User: What surface does this antibody Fv cover on its target, a bacterial carrier domain-containing protein?

Target: MSENTYQPAILAFLREQFPDAVDDGPITETTPLMTSGVLDSLRIAVLMTFIRDRLGLLVPLEKIDAENFADVRSIAALLDEADPVPAATGGRR

Starting Fv: VH: QVQLVQSGAEVKKPGASVKVSCKAFGYTFTDHWMHWVRQAPGQGLEWVGWIDPDDGETRYAQKFQGRVTMTRDTSISTAYMELSRLRSDDTAVYYCARYSYTVLGRLKAYWGQGTMVTVSS VL: DIQMTQSPSSVSASVGDRVTIACQASQSVSKFLNWYQQRPGKAPQLLIYKASSLESGVPSRFSGSGSGTDFTLTINSLQPEDFATYYCQQIADVPVTFGGGTKLEIK

Here is the predicted structure of the unmutated complex.
């Protein structure tokens, strides 16, 4: 399961990058991200850049959907199964 | 459009050094590692190493350690590979190459046209 | 280091044939296996990345399969422009390593 590996990093990123996204407190692991409007197409692109460059993971395009990105818990579960960026393909950090 | 353009062919004597350049066009030079790969005539591809153009960090294949130096000049978006103490079995085409994944998980690979280095007495 | 063993070293075939090329890694590379085509005097060109994903502009007669250590490139209905040398490449680890190549020649 995705506990403890990616949830804290994703929470910190979302709270820092999108501080005004939720009116009534900080984003939690279960805060709806897609249905609440916290994530839109632009913000998903920013998040995907963070995942590749900071977390070192590759998420295939077909996995970018409302179910997998419903909340931080769902994103973390997706990332537990993602392939690492291969060692020989270093790029933007 | 991404393009890698290499310096021209070189003829060297054993014991000399050669420095091959690779100028990058169409992307942010410091965002992607540059790899060097060589191919002896009629032979396969052999990885030489990479340089991170952002900070100049390098990694070399063990057989070239101590003889190869990779550098870059970010002001002209150019990577360099220098091979010293040349011997006849260093005769090869030397390629620069860039491989990196987009954020959507597609690999993009770009290769220079190659630089022939001939080492003969 | 991850050694890549490619077979056969050469294939003689006719236009319209189906050709299969194998690549075996000495340890798992997951799906991080690429296939290149190289024509004489030219740089290698990427055909397939991540074992089975076709690069943009590559004809659908090319396909790749495999994961871990065993990989295959298949060319269906060979065309005259397909006579070239093919290389597999693993990028899972450094040093980057290539298969020895498969020269595809006209029969």
């Amino acid at each position: 399961m995705s506990e403890n590996t990616y949830q804290p990093a994703i929470l910190a990123f979302l709270r820092e990058q999108f501080p005004d996204a939720v009116d009534d407190g900080p984003i939690t692991e279960t805060t709806p991200l897609m249905t609440s409007g916290v994530l839109d197409s632009l913000r998903i692109a920013v998040l995907m850049t963070f995942i590749r460059d900071r977390l070192g993971l590759l998420v295939p395009l077909e996995k970018i959907d409302a179910e997998n990105f419903a909340d931080v818990r769902s994103i973390a579960a997706l990332l537990d199964e993602a392939d690492p960026v291969p060692a020989a393909t270093g790029g933007r950090r | 459009q991404v393009q890698l353009v290499q310096s021209g062919a070189e003829v060297k004597k054993p014991g000399a050094s050669v420095k091959v350049s690779c100028k990058a066009f169409g992307y942010t030079f410091t965002d992607h590692w540059m790899h060097w790969v060589r191919q002896a005539p009629g032979q396969g591809l052999e990885w030489v190493g990479w340089i991170d153009p952002d900070d100049g960090e390098t990694r070399y294949a063990q057989k070239f350690q101590g003889r190869v130096t990779m550098t870059r000049d970010t002001s002209i978006s150019t990577a360099y590979m220098e091979l010293s103490r040349l011997r006849s079995d260093d005769t090869a085409v030397y390629y620069c190459a860039r491989y990196s994944y987009t954020v959507l998980g597609r690999l993009k690979a770009y290769w220079g046209q190659g630089t022939m280095v001939t080492v003969s007495s | 280091d991850i050694q890549m063993t490619q077979s056969p070293s050469s294939v003689s075939a006719s236009v319209g044939d189906r050709v299969t090329i194998a690549c075996q890694a000495s340890q798992s590379v997951s799906k991080f296996l690429n296939w290149y085509q190289q024509r004489p005097g030219k740089a290698p060109q990427l055909l397939i990345y991540k074992a089975s994903s076709l690069e943009s502009g590559v004809p659908s007669r090319f396909s790749g399969s495999g994961s871990g250590t065993d990989f295959t490139l298949t060319i269906n209905s060979l065309q005259p422009e397909d006579f070239a040398t093919y290389y597999c490449q693993q990028i899972a680890d450094v040093p980057v390593t290539f298969g020895g190549g498969t020269k595809l020649e006209i029969k």

Model: The site combines a helical patch and neighboring loop, roughly Met48 to Ile64, with the tail from Asp83 to Arg92. Every structure and outcome here is computed; none of these binders has been made or assayed. H: and L: mark the binder's heavy and light chains, target residues have no prefix, and numbering is sequential along each chain. Each mutant is compared with the baseline, the best design so far.

User: What happens with histidine in place of H:Trp33 and alanine in place of H:Val103?

Model: The calculation rates this about level with the start, which remains the baseline. In CDR-H1, H:His33 only grazes Arg92, while H:Ala103 in CDR-H3 rests against Met48 and Arg52. The start has no reliable placement on the target, so there are no old contacts to compare.

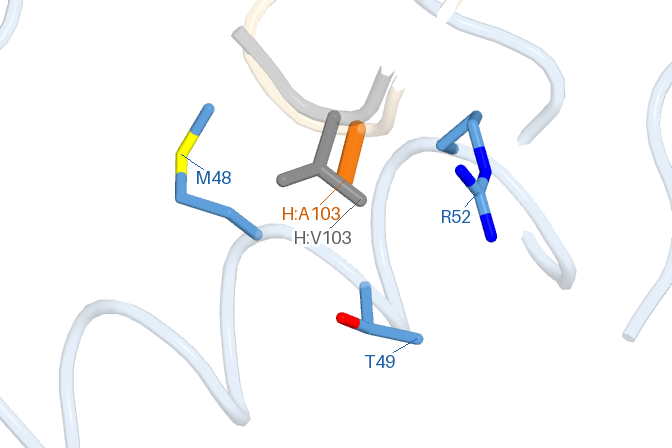
Alanine in place of H:Val103, with the old side chain gray, the new one orange, and target residues Met48, Thr49 and Arg52 blue. Dashes in these pictures mark polar contacts in a single prediction; the description keeps to bonds found in a majority of the models.

User: And tyrosine in place of L:Ser30, with methionine in place of L:Phe32?

Model: This CDR-L1 pair underperforms in silico and is dropped. Neither it nor the start is placed with confidence, so contacts cannot explain why.

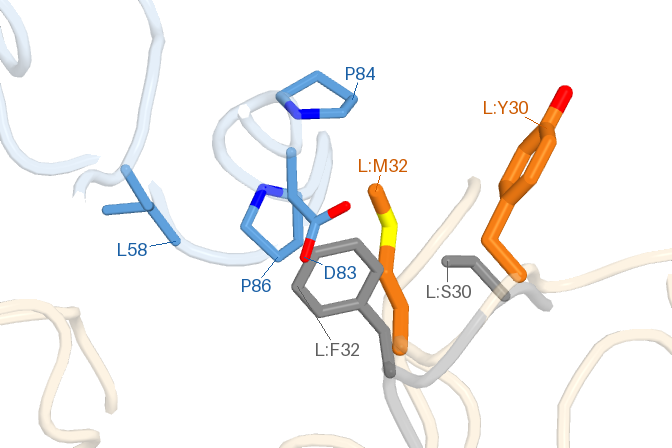
Tyrosine in place of L:Ser30 and methionine in place of L:Phe32, with target Leu58, Asp83, Pro84 and Pro86.

User: What about just isoleucine in place of L:Phe32?

Model: It is expected to be a weaker binder, so the start stays. The position may prefer an aromatic ring to a branched side chain, though there is no dependable pose to support that inference.

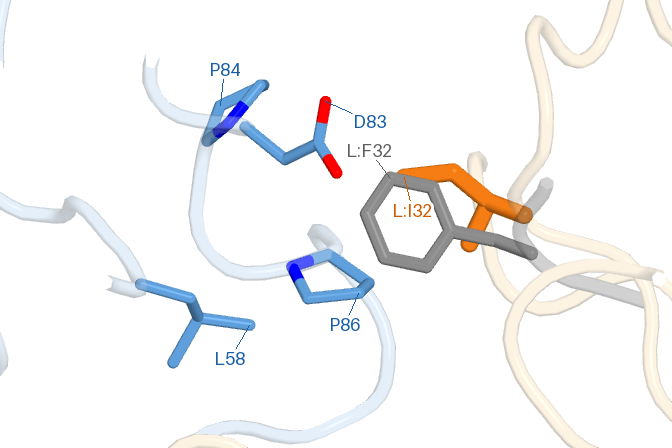
Isoleucine in place of L:Phe32, with target Leu58, Asp83, Pro84 and Pro86.

User: How does tryptophan in place of H:Tyr101 fare?

Model: It is favored by the calculation and becomes the baseline. The previously uncertain complex now has a defined pose, in which this CDR-H3 residue makes a backbone hydrogen bond to Arg52, lies against Leu58, Pro86 and Thr89, and hydrogen-bonds to Thr89. The broad indole ring probably suits this spot because it spans the target's loop and tail while offering an NH donor.

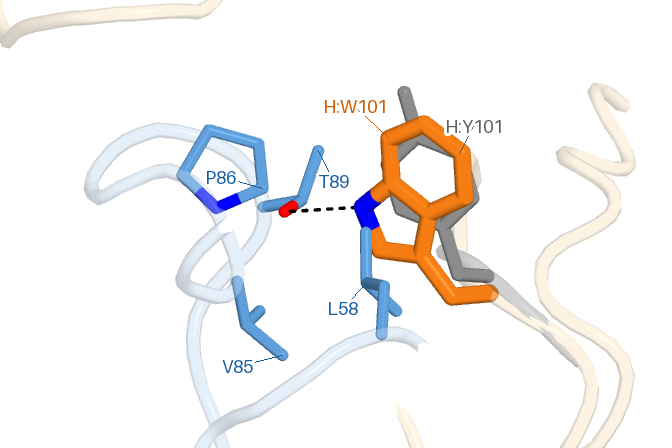
Tryptophan in place of H:Tyr101, with target Leu58, Val85, Pro86 and Thr89.

User: What does methionine in place of L:Asp93 do?

Model: Predicted binding is essentially unchanged, and the aspartate stays. This CDR-L3 position looks peripheral: aspartate brushes Ala87 and Ala88, and methionine brushes only Ala88. Elsewhere, H:Asp31 gains packing and a salt bridge with Arg93, without evident net benefit.

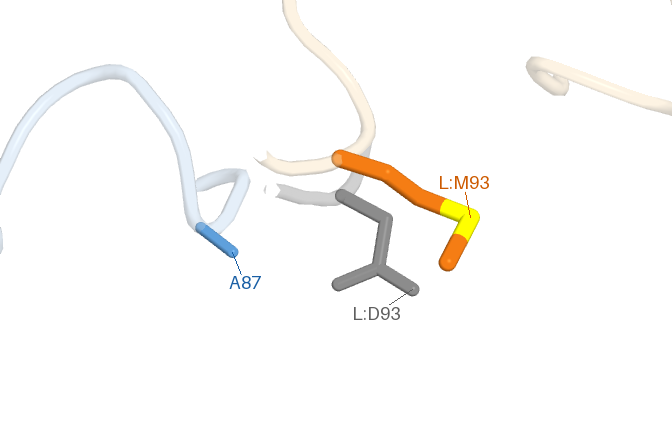
Methionine in place of L:Asp93, with target Ala87.

User: And leucine in place of L:Ala92?

Model: The calculation has no real preference, so the baseline holds. Either residue hydrogen-bonds through its backbone to the backbone of Ala87, an interaction that a longer side chain would not be expected to improve.

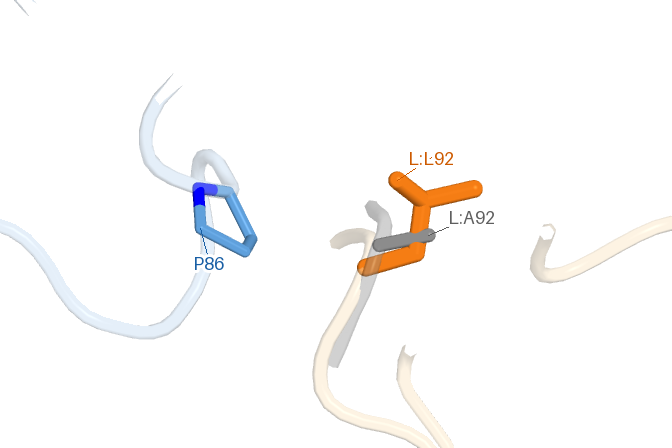
Leucine in place of L:Ala92, with target Pro86.

User: What about phenylalanine in place of H:Leu104?

Model: This mutant outperforms the baseline in silico, and the mutation is carried forward with H:Trp101. The CDR-H3 residue keeps its main-chain hydrogen bond and packing with Leu61, and the ring also reaches Ile64. Elsewhere, H:Asp52 and H:Asp54 in CDR-H2 gain salt bridges with Arg92. Both fuller coverage of the hydrophobic patch and the charge pairing may contribute.

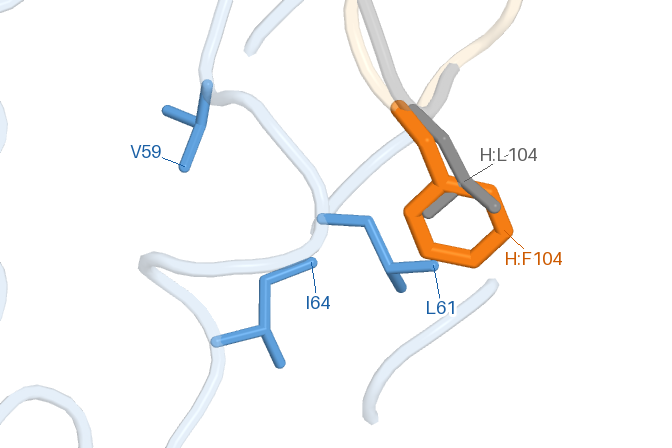
Phenylalanine in place of H:Leu104, with target Val59, Leu61 and Ile64.

User: How about phenylalanine in place of H:Trp101?

Model: The calculation disfavors it, so tryptophan stays. Phenylalanine preserves the backbone bond to Arg52 and the packing against Leu58, Pro86 and Thr89, but its ring has no donor, and the hydrogen bond to Thr89 disappears. That loss plausibly outweighs a new contact between H:Asp31 and Arg92.

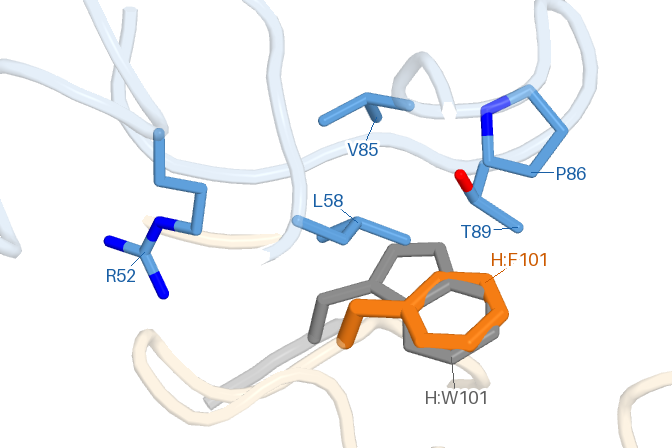
Phenylalanine in place of H:Trp101, with target Arg52, Leu58, Val85, Pro86 and Thr89.

User: And tryptophan in place of H:Thr102?

Model: A much weaker binder is expected, and the mutation is dropped. Like threonine, tryptophan hardly meets Arg52. H:Tyr99 gains packing with Thr89, but H:Val103 loses Met48 and H:Asp54 loses its salt bridge to Arg92. The extra bulk seems to disturb CDR-H3 without finding a surface of its own.

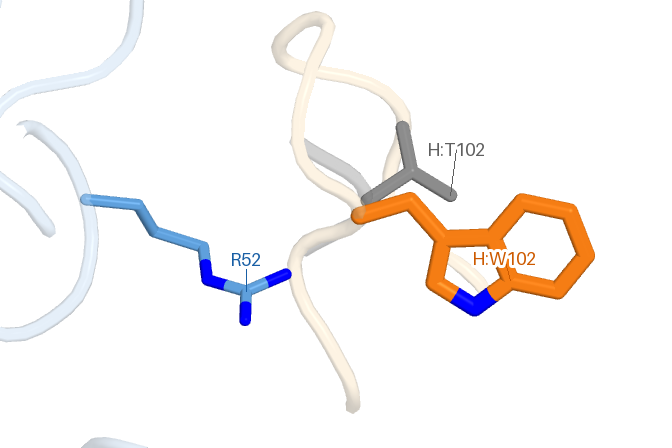
Tryptophan in place of H:Thr102, with target Arg52.

User: What does leucine in place of L:Ala92 do now that H:Phe104 is present?

Model: It again comes out about even in silico and is not kept. The backbone bond with Ala87 persists, while the one between neighboring L:Ile91 and Ala88 is lost at little apparent cost.

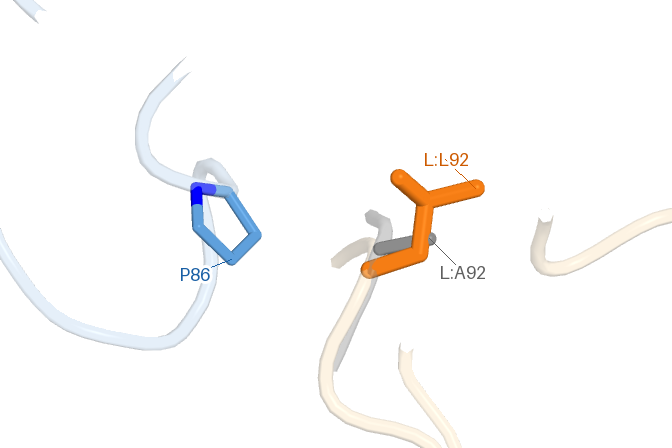
Leucine in place of L:Ala92, shown with target Pro86.

User: What about tyrosine in place of both H:Trp101 and L:Ala92?

Model: The pair is strongly disfavored by the calculation, leaving the baseline as it is. H:Tyr101 keeps the packing and the backbone bond to Arg52 but lacks the hydrogen bond to Thr89, perhaps because its hydroxyl sits differently from the indole NH. L:Tyr92 retains the backbone bond with Ala87, and the H:Asp54 salt bridge to Arg92 is lost. The earlier comparison of tyrosine and tryptophan implicates H:Tyr101, but L:Tyr92 may add to the cost.

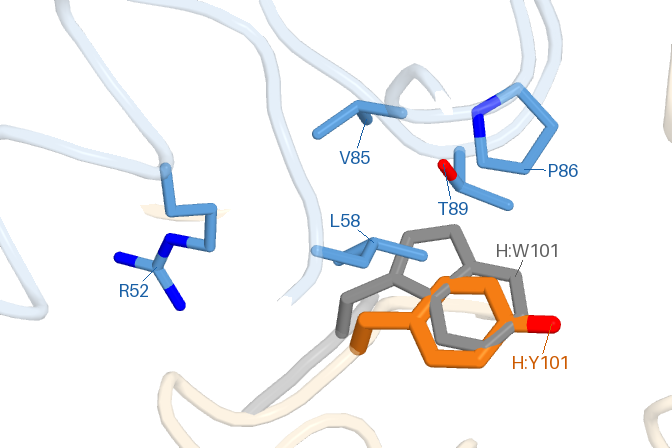
Tyrosine in place of H:Trp101, with target Arg52, Leu58, Val85, Pro86 and Thr89.

User: And tryptophan in place of L:Ile91, with isoleucine in place of L:Val94?

Model: This mutant underperforms badly in silico and is set aside. Like the residues they replace, L:Trp91 lies against Pro86 and Thr89, and L:Ile94 against Ala88. However, the backbone bond from L:Ile91 to Ala88 goes, as do the salt bridges from H:Asp52 and H:Asp54 to Arg92. A bulkier CDR-L3 may shift the tail, though neither mutation can be singled out.

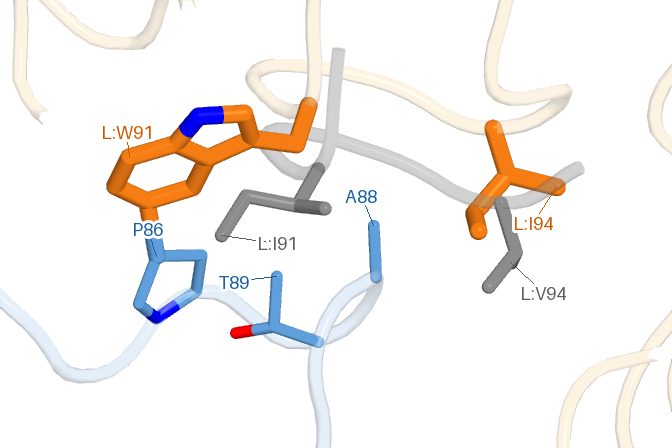
Tryptophan in place of L:Ile91 and isoleucine in place of L:Val94, with target Pro86, Ala88 and Thr89.

User: How do lysine in place of L:Phe32 and histidine in place of L:Ile91 fare?

Model: Together they are expected to give a far weaker binder, and neither is kept. In the baseline, L:Phe32 sits against Asp83 and Pro86, and L:Ile91 against Pro86 and Thr89. The mutant has no trustworthy pose. Polar side chains may be poor partners for the nonpolar proline ring.

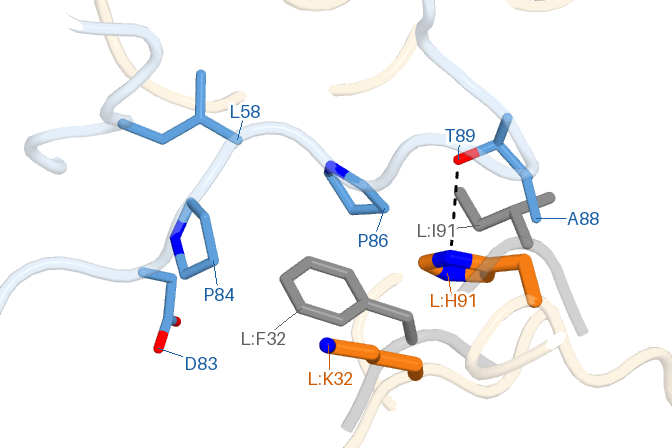
Lysine in place of L:Phe32 and histidine in place of L:Ile91, with target Leu58, Asp83, Pro84, Pro86, Ala88 and Thr89.

User: What about asparagine in place of H:Gly105 and alanine in place of H:Leu107?

Model: The calculation heavily disfavors this CDR-H3 pair, so the baseline stands. H:Gly105 only skims Leu58 and Val59, and H:Leu107 skims Thr89, yet the mutant cannot be placed reliably. Such light contacts do not explain the drop; one or both residues may help shape the loop.

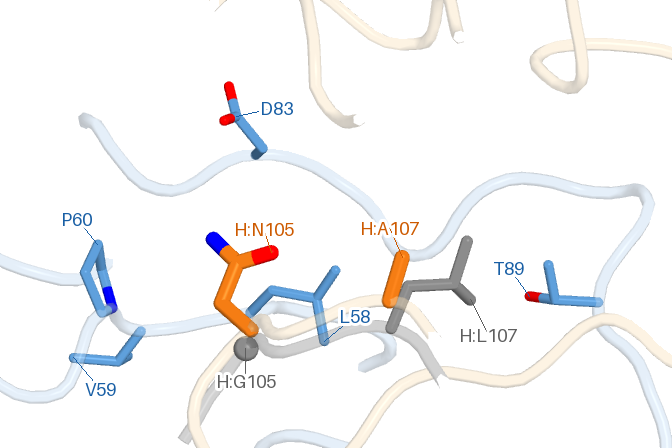
Asparagine in place of H:Gly105 and alanine in place of H:Leu107, with target Leu58, Val59, Pro60, Asp83 and Thr89.

User: And histidine in place of L:Lys50?

Model: Weaker binding is predicted, and lysine stays in CDR-L2. Histidine hydrogen-bonds to Asp83, which lysine scarcely reaches. But the H:Asp54 salt bridge to Arg92 and the L:Ile91 backbone bond with Ala88 are lost, so the local gain appears to be outweighed elsewhere.

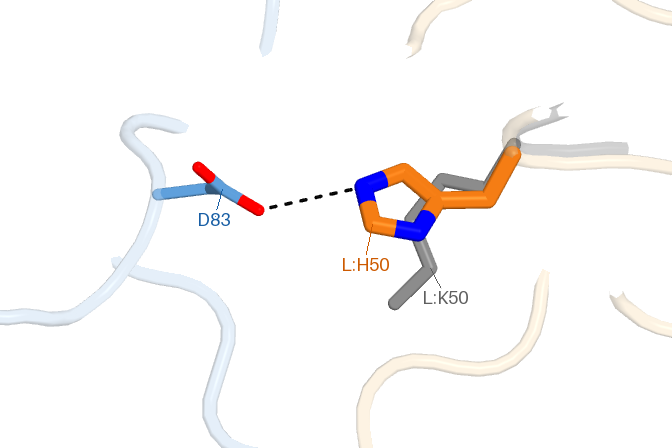
Histidine in place of L:Lys50, with target Asp83.

User: What happens with threonine in place of H:Gly105 and tyrosine in place of L:Phe32?

Model: In silico it underperforms by a wide margin and is discarded. H:Thr105 now presses against Leu58, Val59 and Pro60 and hydrogen-bonds to the Val59 backbone. L:Tyr32 keeps Pro86 and trades packing with Asp83 for a hydrogen bond to the Pro84 backbone. Meanwhile, H:Phe104 loses its backbone bond with Leu61, and H:Asp54 its salt bridge. A side chain in place of the glycine may pry CDR-H3 out of position, which would also fit the asparagine mutant, but neither case isolates it.

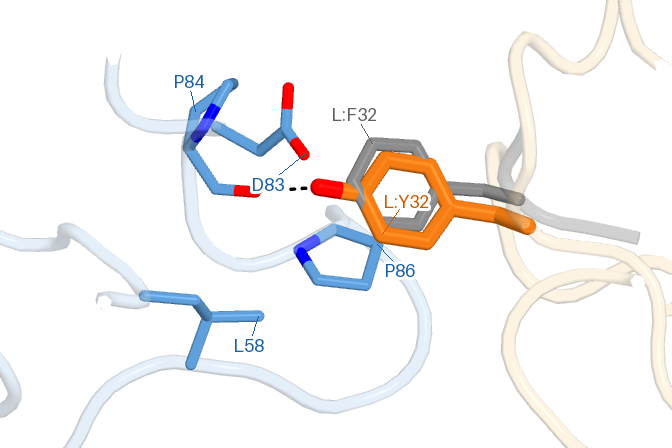
Tyrosine in place of L:Phe32, with target Leu58, Asp83, Pro84 and Pro86.

User: And phenylalanine in place of H:Leu107, with tryptophan in place of L:Phe32?

Model: This mutant is expected to be a stronger binder and becomes the baseline. H:Phe107, like leucine, only grazes Thr89. L:Trp32 keeps the packing with Asp83 and Pro86 and extends to Leu58. That wider reach is a plausible reason for the gain, although the credit belongs to the pair.

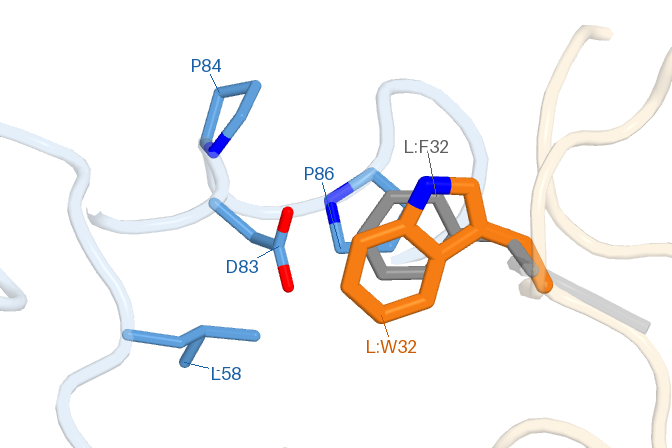
Tryptophan in place of L:Phe32, with target Leu58, Asp83, Pro84 and Pro86.

User: Which design ranks highest overall?

Model: The one combining H:Trp101, H:Phe104, H:Phe107 and L:Trp32. It far outperforms the start in silico, and its interface is predicted with confidence.

Its sequence: VH: QVQLVQSGAEVKKPGASVKVSCKAFGYTFTDHWMHWVRQAPGQGLEWVGWIDPDDGETRYAQKFQGRVTMTRDTSISTAYMELSRLRSDDTAVYYCARYSWTVFGRFKAYWGQGTMVTVSS VL: DIQMTQSPSSVSASVGDRVTIACQASQSVSKWLNWYQQRPGKAPQLLIYKASSLESGVPSRFSGSGSGTDFTLTINSLQPEDFATYYCQQIADVPVTFGGGTKLEIK

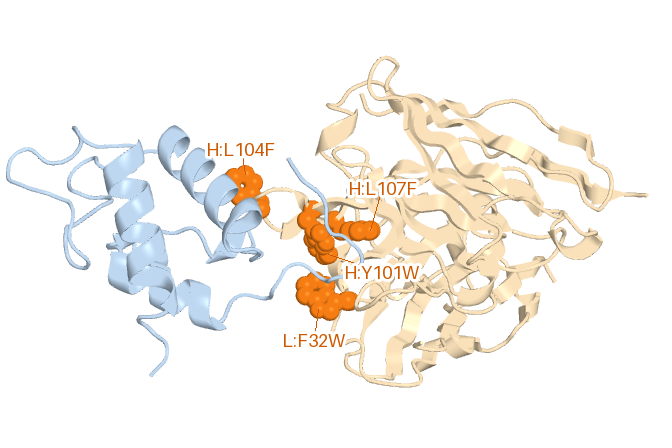
The whole final complex, with the target pale blue, the binder pale orange, and side chains that differ from the start as orange spheres.

User: What does this target want from a binder?

Model: The predictions favor large aromatics where there is nonpolar surface to cover. H:Trp101 spans Leu58 and Pro86 and makes a hydrogen bond to Thr89 that phenylalanine and tyrosine miss. H:Phe104 covers Leu61 and Ile64 while pairing with the Leu61 backbone. L:Trp32, favored together with H:Phe107, meets Leu58, Asp83 and Pro86.

Around these, the best model uses modest aliphatic side chains: H:Val103 against Met48, Thr49 and Arg52, L:Ile91 against Thr89, and L:Val94 against Ala88. H:Trp33 lies on Thr89 and Gly90, and the acidic H:Asp52 and H:Asp54 pair with Arg92.

The calculations argue against tryptophan at H:Thr102, histidine at L:Lys50 and nonaromatic residues in place of L:Phe32. From paired mutations, and so less certainly, they also favor keeping H:Gly105 and L:Ile91. Leucine at L:Ala92 and methionine at L:Asp93 offer no predicted gain. Avoid adding local contacts at the expense of the Arg92 salt bridges or the Leu61 backbone bond, since every mutant making that trade is disfavored.